Substitutions in a minibinder against a putative MerR-family regulator

The target was a putative MerR-family transcriptional regulator from Actinomycetes, or possibly one domain of it.

Target sequence: MDDPVHASCGEPVVDPLAGEDCAGTLTIAEAAAATGVSTHTLRYYERAGLMRDPVARATSQHRRYSADDIRWVTFLTRLRMTGMPIREMARYARLAGAGEGNEADRLALLTEHRRRVLERLDEVQRNLAAIDKKIAVYQERIDR

The starting design was a 64-residue minibinder: GPVEEAIEWIILMILADDFKKFSEEEIRKIALELLKEQPYVFSPEEKKEIIDTVMKYLLKKKAQ

Predicted structure:
């Protein structure tokens, strides 16, 4: 029972030492470094409603990202890096933010995405196998 | 395909910002940063095509 819940970050505090009010939260620059996306992408995620929870603000109005926010952005980034279109990411985020009762919809969306990812993986693997055959032919010629 | 997806992504990110306050040089820098976030490996020619297309579109929007 070390700390109370600090989800109340952004209370009306006129204090230039904003870090004290939001212990354990990150600035947008720190969040970008932690998640591997640009600050521009982080701002888009918030403005477009892709964050599951509202991003807290310090009294200076600077964004403060919680550990939960970082985990969420990291997950969204995995969806993007596996090729999910932005519109589908937004649909998933809306379902996740709407509370309980739509788990089947979220599952269906992720299951279909998984199927598409597996199709691309299989195609890449087949193309790699063809390349491997060529490499073996040339390596044998060189080794003669 | 991947080039068109990258173009769309970069344009969406920049349009969502108050991008008209940025200079052409600043917009190009932001676009290059966002290009690094794409899930594909692009050739130098593809990178040039993406950035040129993004800049053409955004500079037109900035002028409106």
């Amino acid at each position: 029972m070390d700390d109370p819940v600090h989800a109340s970050c952004g209370e009306p505090v006129v204090d230039p030492l904003a870090g004290e009010d939001c212990a354990g939260t990150l600035t947008i620059a720190e969040a970008a470094a932690a998640t591997g996306v640009s600050t521009h992408t982080l701002r888009y995620y918030e403005r477009a409603g892709l964050m599951r929870d509202p991003v807290a603000r310090a009294t200076s109005q600077h964004r403060r990202y919680s550990a939960d926010d970082i985990r969420w952005v990291t997950f969204l980034t995995r969806l993007r890096m596996t090729g999910m279109p932005i519109r589908e990411m937004a649909r998933y985020a809306r379902l996740a933010g709407a509370g309980e009762g739509n788990e089947a919809d979220r599952l269906a969306l992720l299951t279909e995405h998984r199927r598409r990812v597996l199709e691309r993986l299989d195609e890449v693997q087949r193309n790699l196998a063809a390349i491997d055959k060529k490499i073996a032919v040339y390596q044998e010629r060189i080794d003669r | 395909g991947p080039v068109e997806e990258a173009i769309e992504w970069i344009i969406l990110m920049i349009l969502a910002d108050d991008f008209k306050k940025f200079s052409e040089e600043e917009i190009r820098k932001i676009a290059l940063e966002l290009l690094k976030e794409q899930p594909y490996v692009f050739s130098p020619e593809e990178k040039k095509e993406i950035i040129d297309t993004v800049m053409k579109y955004l500079l037109k929007k900035k002028a409106q």

The site combined two stretches of the target. One ran from a loop at G36 to S38 into a helix bearing H40, T41, R43, Y44, Y45 and R47. The other ran from R80 and M81 through a loop at G83 to P85 and on to I86 and M89. All structures and outcomes here were computed, so they are plausible predictions that no experiment has checked.

On the binder's first helix, W9 lay against the target's R80, I86 and M89, while M13 and A16 met its Y44. The binder's D17, in the following loop, paired with the target's R43 and R47. From the second helix, I30, E33 and E37 reached the target's H40, S38 and their neighbours, and the binder's Q38 and P39 lay by the target's R80. All substitutions were in the binder, and each design was compared with the parent sequence, meaning the best one up to that point.

The first design combined I30Y and Q38D and was expected to hurt binding. The binder's I30 had rested on the target's H40, and its Q38 had hydrogen-bonded to the target's R80. The variant could not be placed reliably, so it was unclear whether the bulkier ring, the shorter acid or both were responsible.

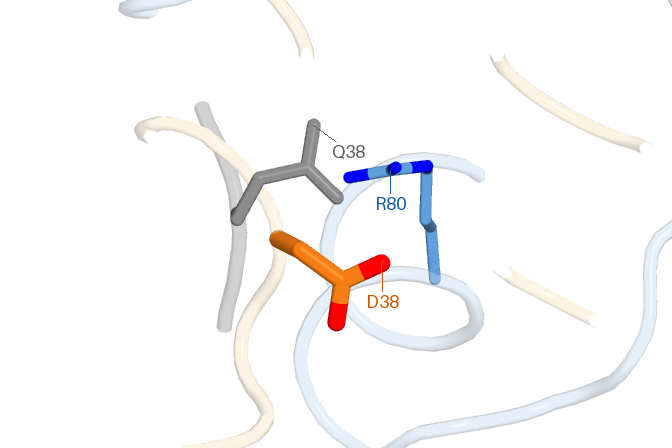
Q38D beside the target's R80, with the old side chain gray, the new one orange and target residues blue, as in all the close-ups. Here and below, any dashes link polar atoms that lie close in one sampled model; the text counts only contacts that most of the models share.

P39T was also predicted to hurt. The loop proline had lain against the target's R80 and M81, and with threonine there was no dependable binding mode. Proline restricts the backbone, so this parent may have relied on it to hold the loop in shape.

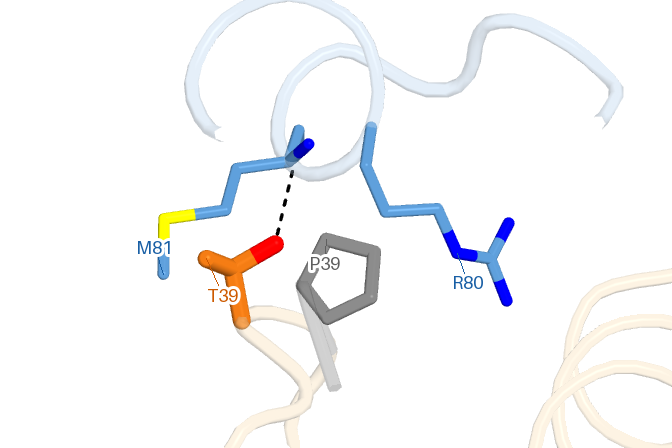
P39T with the target's R80 and M81.

With W9F, little change was expected. Phenylalanine kept tryptophan's contacts with the target's R80 and I86 but did not reach M89. Elsewhere the binder's L12 settled onto the target's Y44, while its E37 and P39 stopped packing against the target's S38 and R80, respectively. A smaller ring seemed adequate, and the parent was retained.

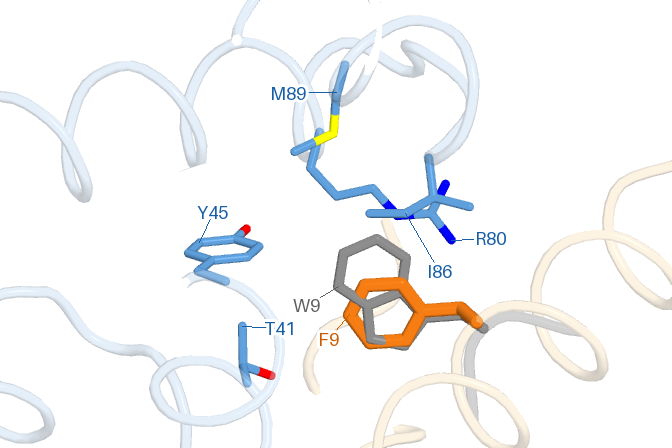
W9F among the target's T41, Y45, R80, I86 and M89.

Pairing E37S with P39K was expected to hurt. The binder's E37 had lain along the target's V37 and S38, hydrogen-bonding to the S38 backbone and the S38 and T41 side chains. Serine lacks that reach, and lysine would put a positive charge near the target's R80. Either could explain why no convincing complex emerged.

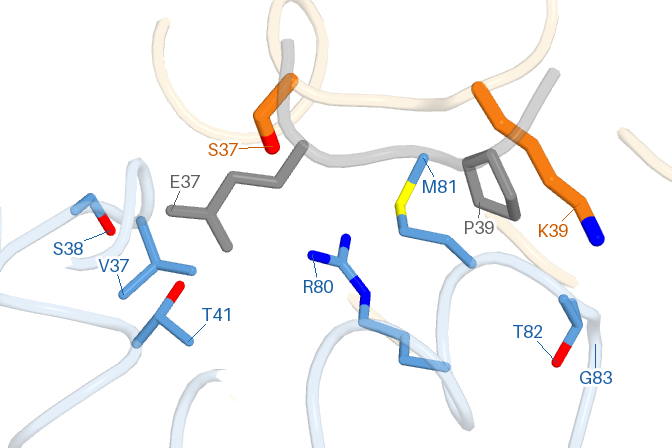
E37S and P39K with the target's V37, S38, T41 and R80 to G83.

M13F with L34A came out as likely to hurt. The binder's methionine had fitted against the target's T41 and Y44, whereas its leucine only grazed S38, H40 and T41. The variant's position on the target was uncertain, and the effects of the two substitutions could not be separated.

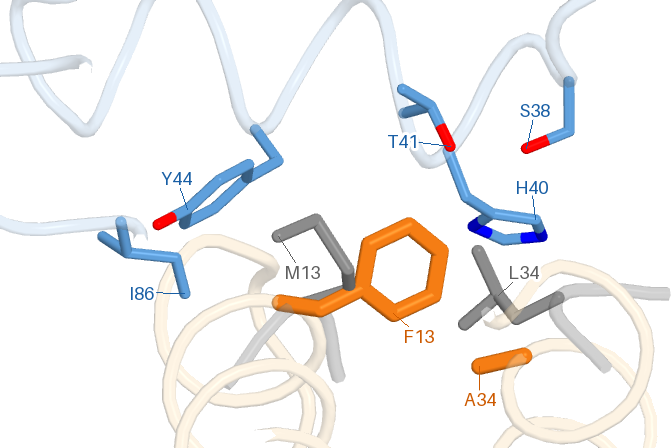
M13F and L34A near the target's S38, H40, T41, Y44 and I86.

E37A, made alone, was predicted to hurt. Alanine could make none of glutamate's hydrogen bonds to the target's S38 and T41, and the model no longer found a secure placement. A carboxylate suits the hydroxyls and exposed backbone at the start of a helix, and this one probably served as an anchor.

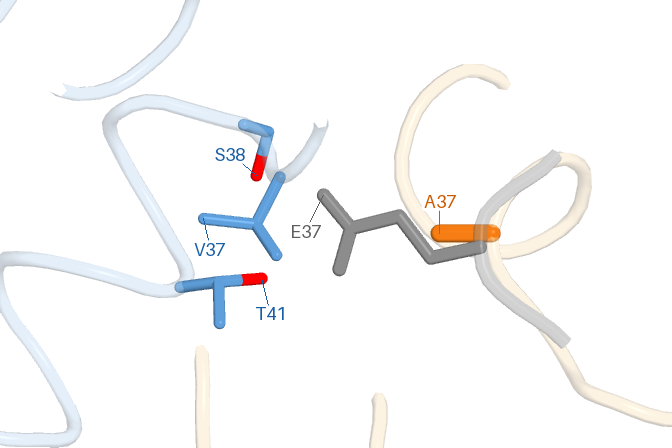
E37A opposite the target's V37, S38 and T41.

The double substitution E33K and L34K was expected to hurt as well. The binder's E33 had touched the target's S38, with L34 at the edge of the same patch. No trustworthy arrangement was obtained for the lysines. The start of a helix generally favors negative charge, so two positive side chains may have been poorly matched to it.

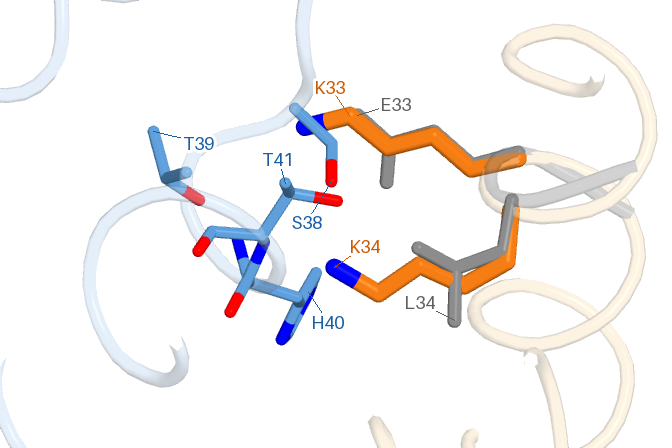
L34K and E33K, laid onto the earlier design's pose, with the target's S38, T39, H40 and T41.

For L34K by itself, the prediction was again that it would hurt, and the docking stayed uncertain. Leucine's faint contact with the target's S38, H40 and T41 hardly accounted for this. It may have supported the binder's own fold, or the new charge may have been unwelcome there.

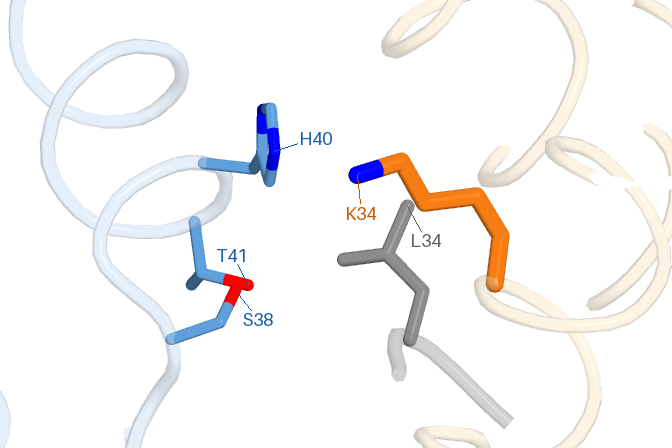
L34K beside the target's S38, H40 and T41.

E8D together with E37D was expected to hurt. The binder's E8 had no consistent contact with the target, while its E37 held the target's S38 and T41. Both substitutions kept the charge but shortened the side chain, and aspartate is less favorable in helices. With no reliable complex to inspect, neither could be singled out.

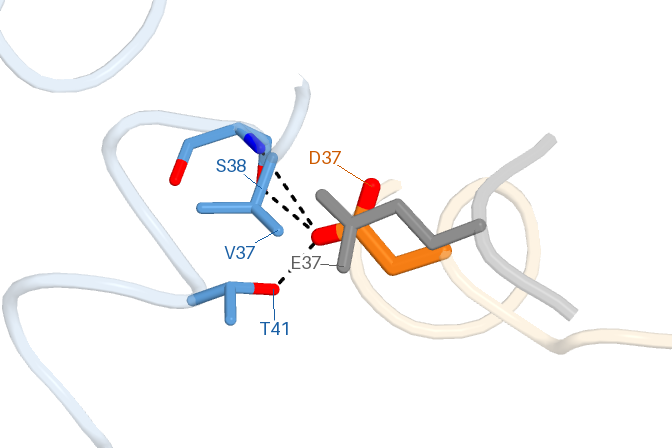
E37D with the target's V37, S38 and T41.

On its own, M13F was predicted to hurt, and it left the binder without a well-defined placement. Flexible methionine had lain against the target's T41 and Y44. A rigid ring was probably too bulky for that space, despite being similarly hydrophobic.

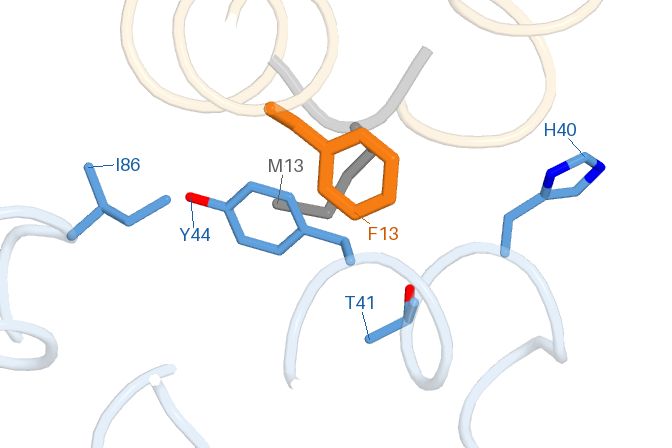
M13F among the target's H40, T41, Y44 and I86.

Combining M13F with I30T was likewise expected to hurt. Threonine put a smaller, more polar group where isoleucine had met the target's H40, and again no credible complex formed in the model. Since M13F had been unfavorable alone, this said little about threonine.

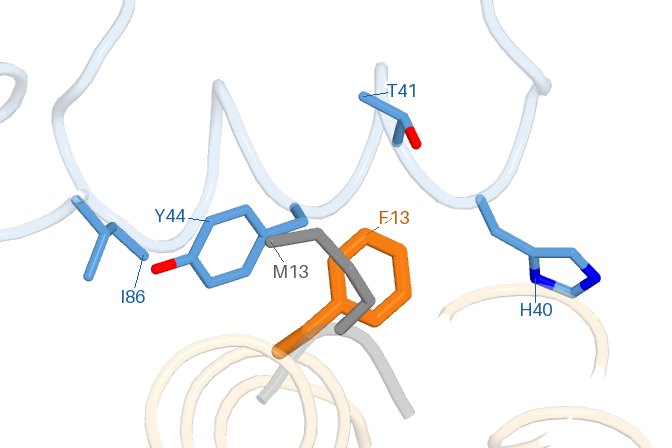
M13F, from the design with I30T, near the target's H40, T41, Y44 and I86.

W9Y and A16E together were expected to make little difference. Tyrosine lay on the target's R80 and I86 and gave up M89, as phenylalanine had. Glutamate, like alanine, touched the target's Y44 and hydrogen-bonded to R47 through its own backbone, but the added charge formed no salt bridge. Neither substitution was kept.

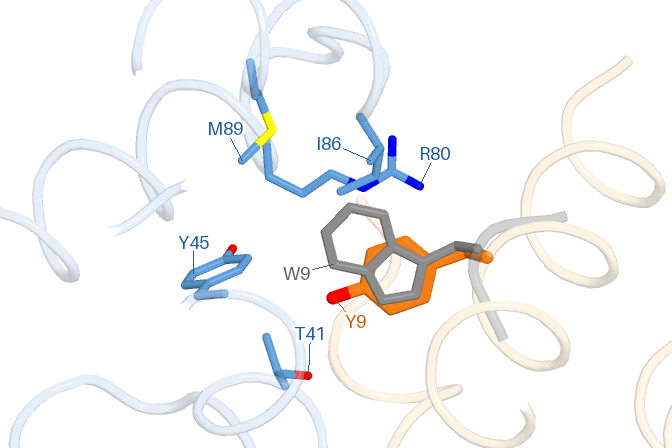
W9Y with the target's T41, Y45, R80, I86 and M89.

The single substitution I30F was predicted to hurt. Isoleucine had packed against the target's H40, and although an aromatic ring can stack on histidine, this variant could not be docked with confidence. The position seemed to have little room for a ring, in line with the earlier design containing tyrosine.

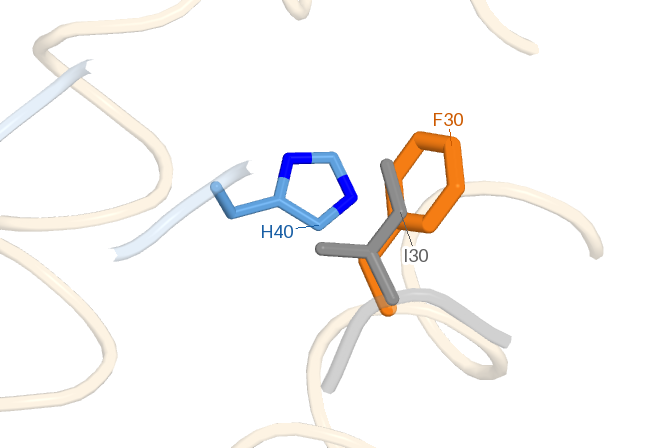
I30F next to the target's H40.

Q38E was expected to hurt. The binder's glutamine had hydrogen-bonded to the target's R80, and glutamate might in principle have made a salt bridge, yet no dependable complex resulted. The contacts did not explain this, though both designs with an acid here had fared poorly.

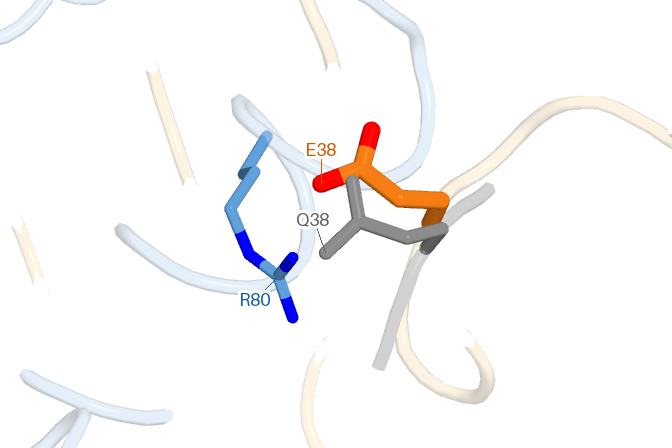
Q38E facing the target's R80.

A16S with D17E was expected to help. Serine kept the contact with the target's Y44 and the backbone hydrogen bond to R47. Glutamate, like aspartate, hydrogen-bonded to the target's H40 and formed salt bridges with R43 and R47. The partners were unchanged, so the gain had no clear explanation, although a longer acid may have reached them more comfortably. Both substitutions entered the parent sequence.

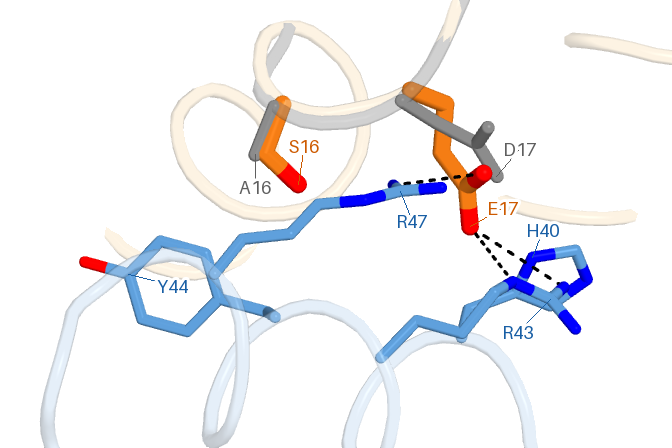
D17E and A16S with the target's H40, R43, Y44 and R47.

On that background, W9F and M13V were predicted to help. Tryptophan had touched the target's Y45, R80, I86 and M89; phenylalanine kept R80 and I86 and traded the others for T41 and Y44. Valine held on to Y44 and met H40 in place of methionine's T41, while the binder's P39 lost contact with the target's R80. The smaller valine may have made room for the ring, but it was never tested alone. Both were carried forward.

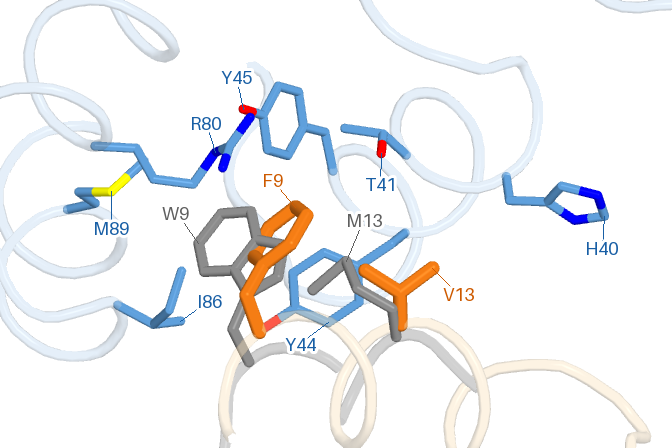
W9F and M13V among the target's H40, T41, Y44, Y45, R80, I86 and M89.

Shortening two acids, with E33D and E37D, was expected to hurt. The binder's D33 no longer stayed in contact with the target's S38. Its D37 preserved glutamate's contacts with the target's V37, S38 and T41 and added a hydrogen bond from its own backbone to R80. The lost contact or less stable helix could have been the cost, and the glutamates stayed.

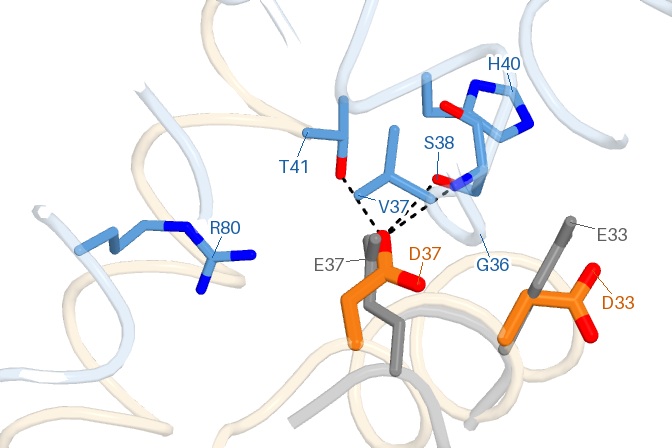
E37D and E33D with the target's G36, V37, S38, H40, T41 and R80.

E5Y was predicted to help. Glutamate had made no lasting contact with the target, whereas tyrosine lay against its R80, G83 and M84 and hydrogen-bonded to the M84 backbone. A flat ring with a polar tip suits an exposed loop, and it probably helped by extending the interface. This design became the parent sequence.

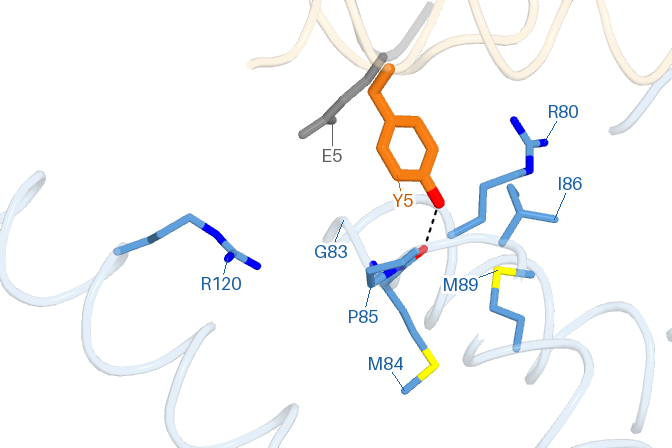
E5Y near the target's R80, G83, M84, P85, I86, M89 and R120.

Introduced into this parent, P39T was expected to help and was kept. Threonine touched the target's M81 just as proline had, and the binder's F9 gained a contact with the target's Y45. The same substitution had been unfavorable in the starting design, where proline also lay on R80. With that contact already gone and the first helix repacked, a freer loop may have let the binder settle more closely.

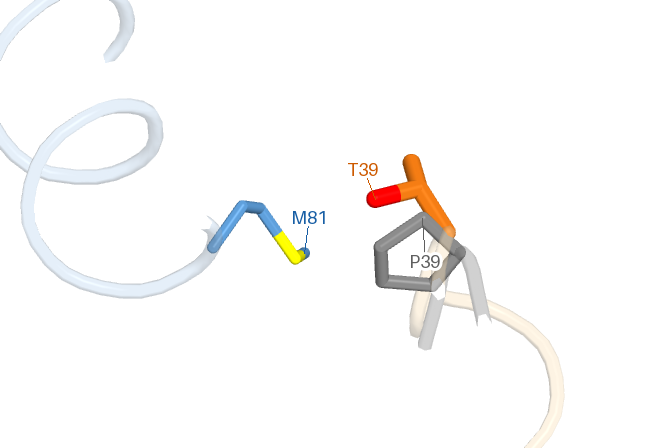
P39T against the target's M81.

That design was the best overall. It carried E5Y, W9F, M13V, A16S, D17E and P39T, had a confidently modelled interface and was predicted to be far better than the start.

Final sequence: GPVEYAIEFIILVILSEDFKKFSEEEIRKIALELLKEQTYVFSPEEKKEIIDTVMKYLLKKKAQ

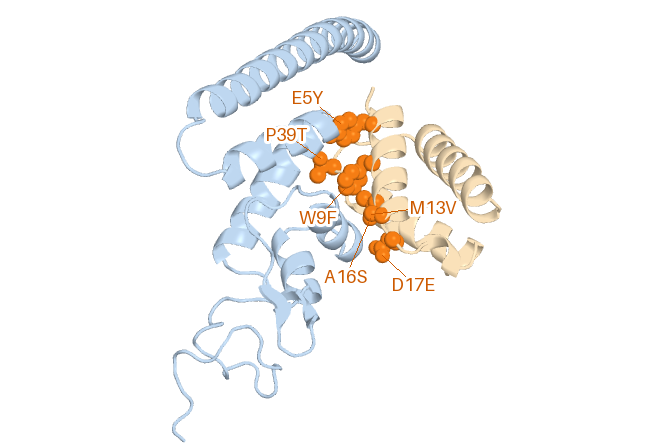
The whole final complex, with the target pale blue, the binder pale orange and the side chains that differ from the start as orange spheres.

For this target, the predictions favored a largely hydrophobic face on the binder's first helix. Tyrosine at position 5 covered the target's loop at G83 and M84, and an aromatic at 9, ultimately phenylalanine, sat among its T41, Y44, Y45, R80 and I86. The binder's L12, a compact valine at 13 and serine at 16 surrounded the target's Y44.

They also favored acids on either side of that face. The binder's E17 engaged the target's H40, R43 and R47, and its E37 hydrogen-bonded to the target's T41 and S38 backbone and, in the final complex, formed a salt bridge with R80. The binder's I30 and E33 covered the target's H40 and S38. Threonine at binder position 39 suited the target's M81, but was favored only in the later background.

The models argued against phenylalanine at binder positions 13 and 30, lysine at 34, alanine at 37 and glutamate at 38, each unfavorable alone in the starting design. Shortening the acids at 33 and 37 together was also disfavored.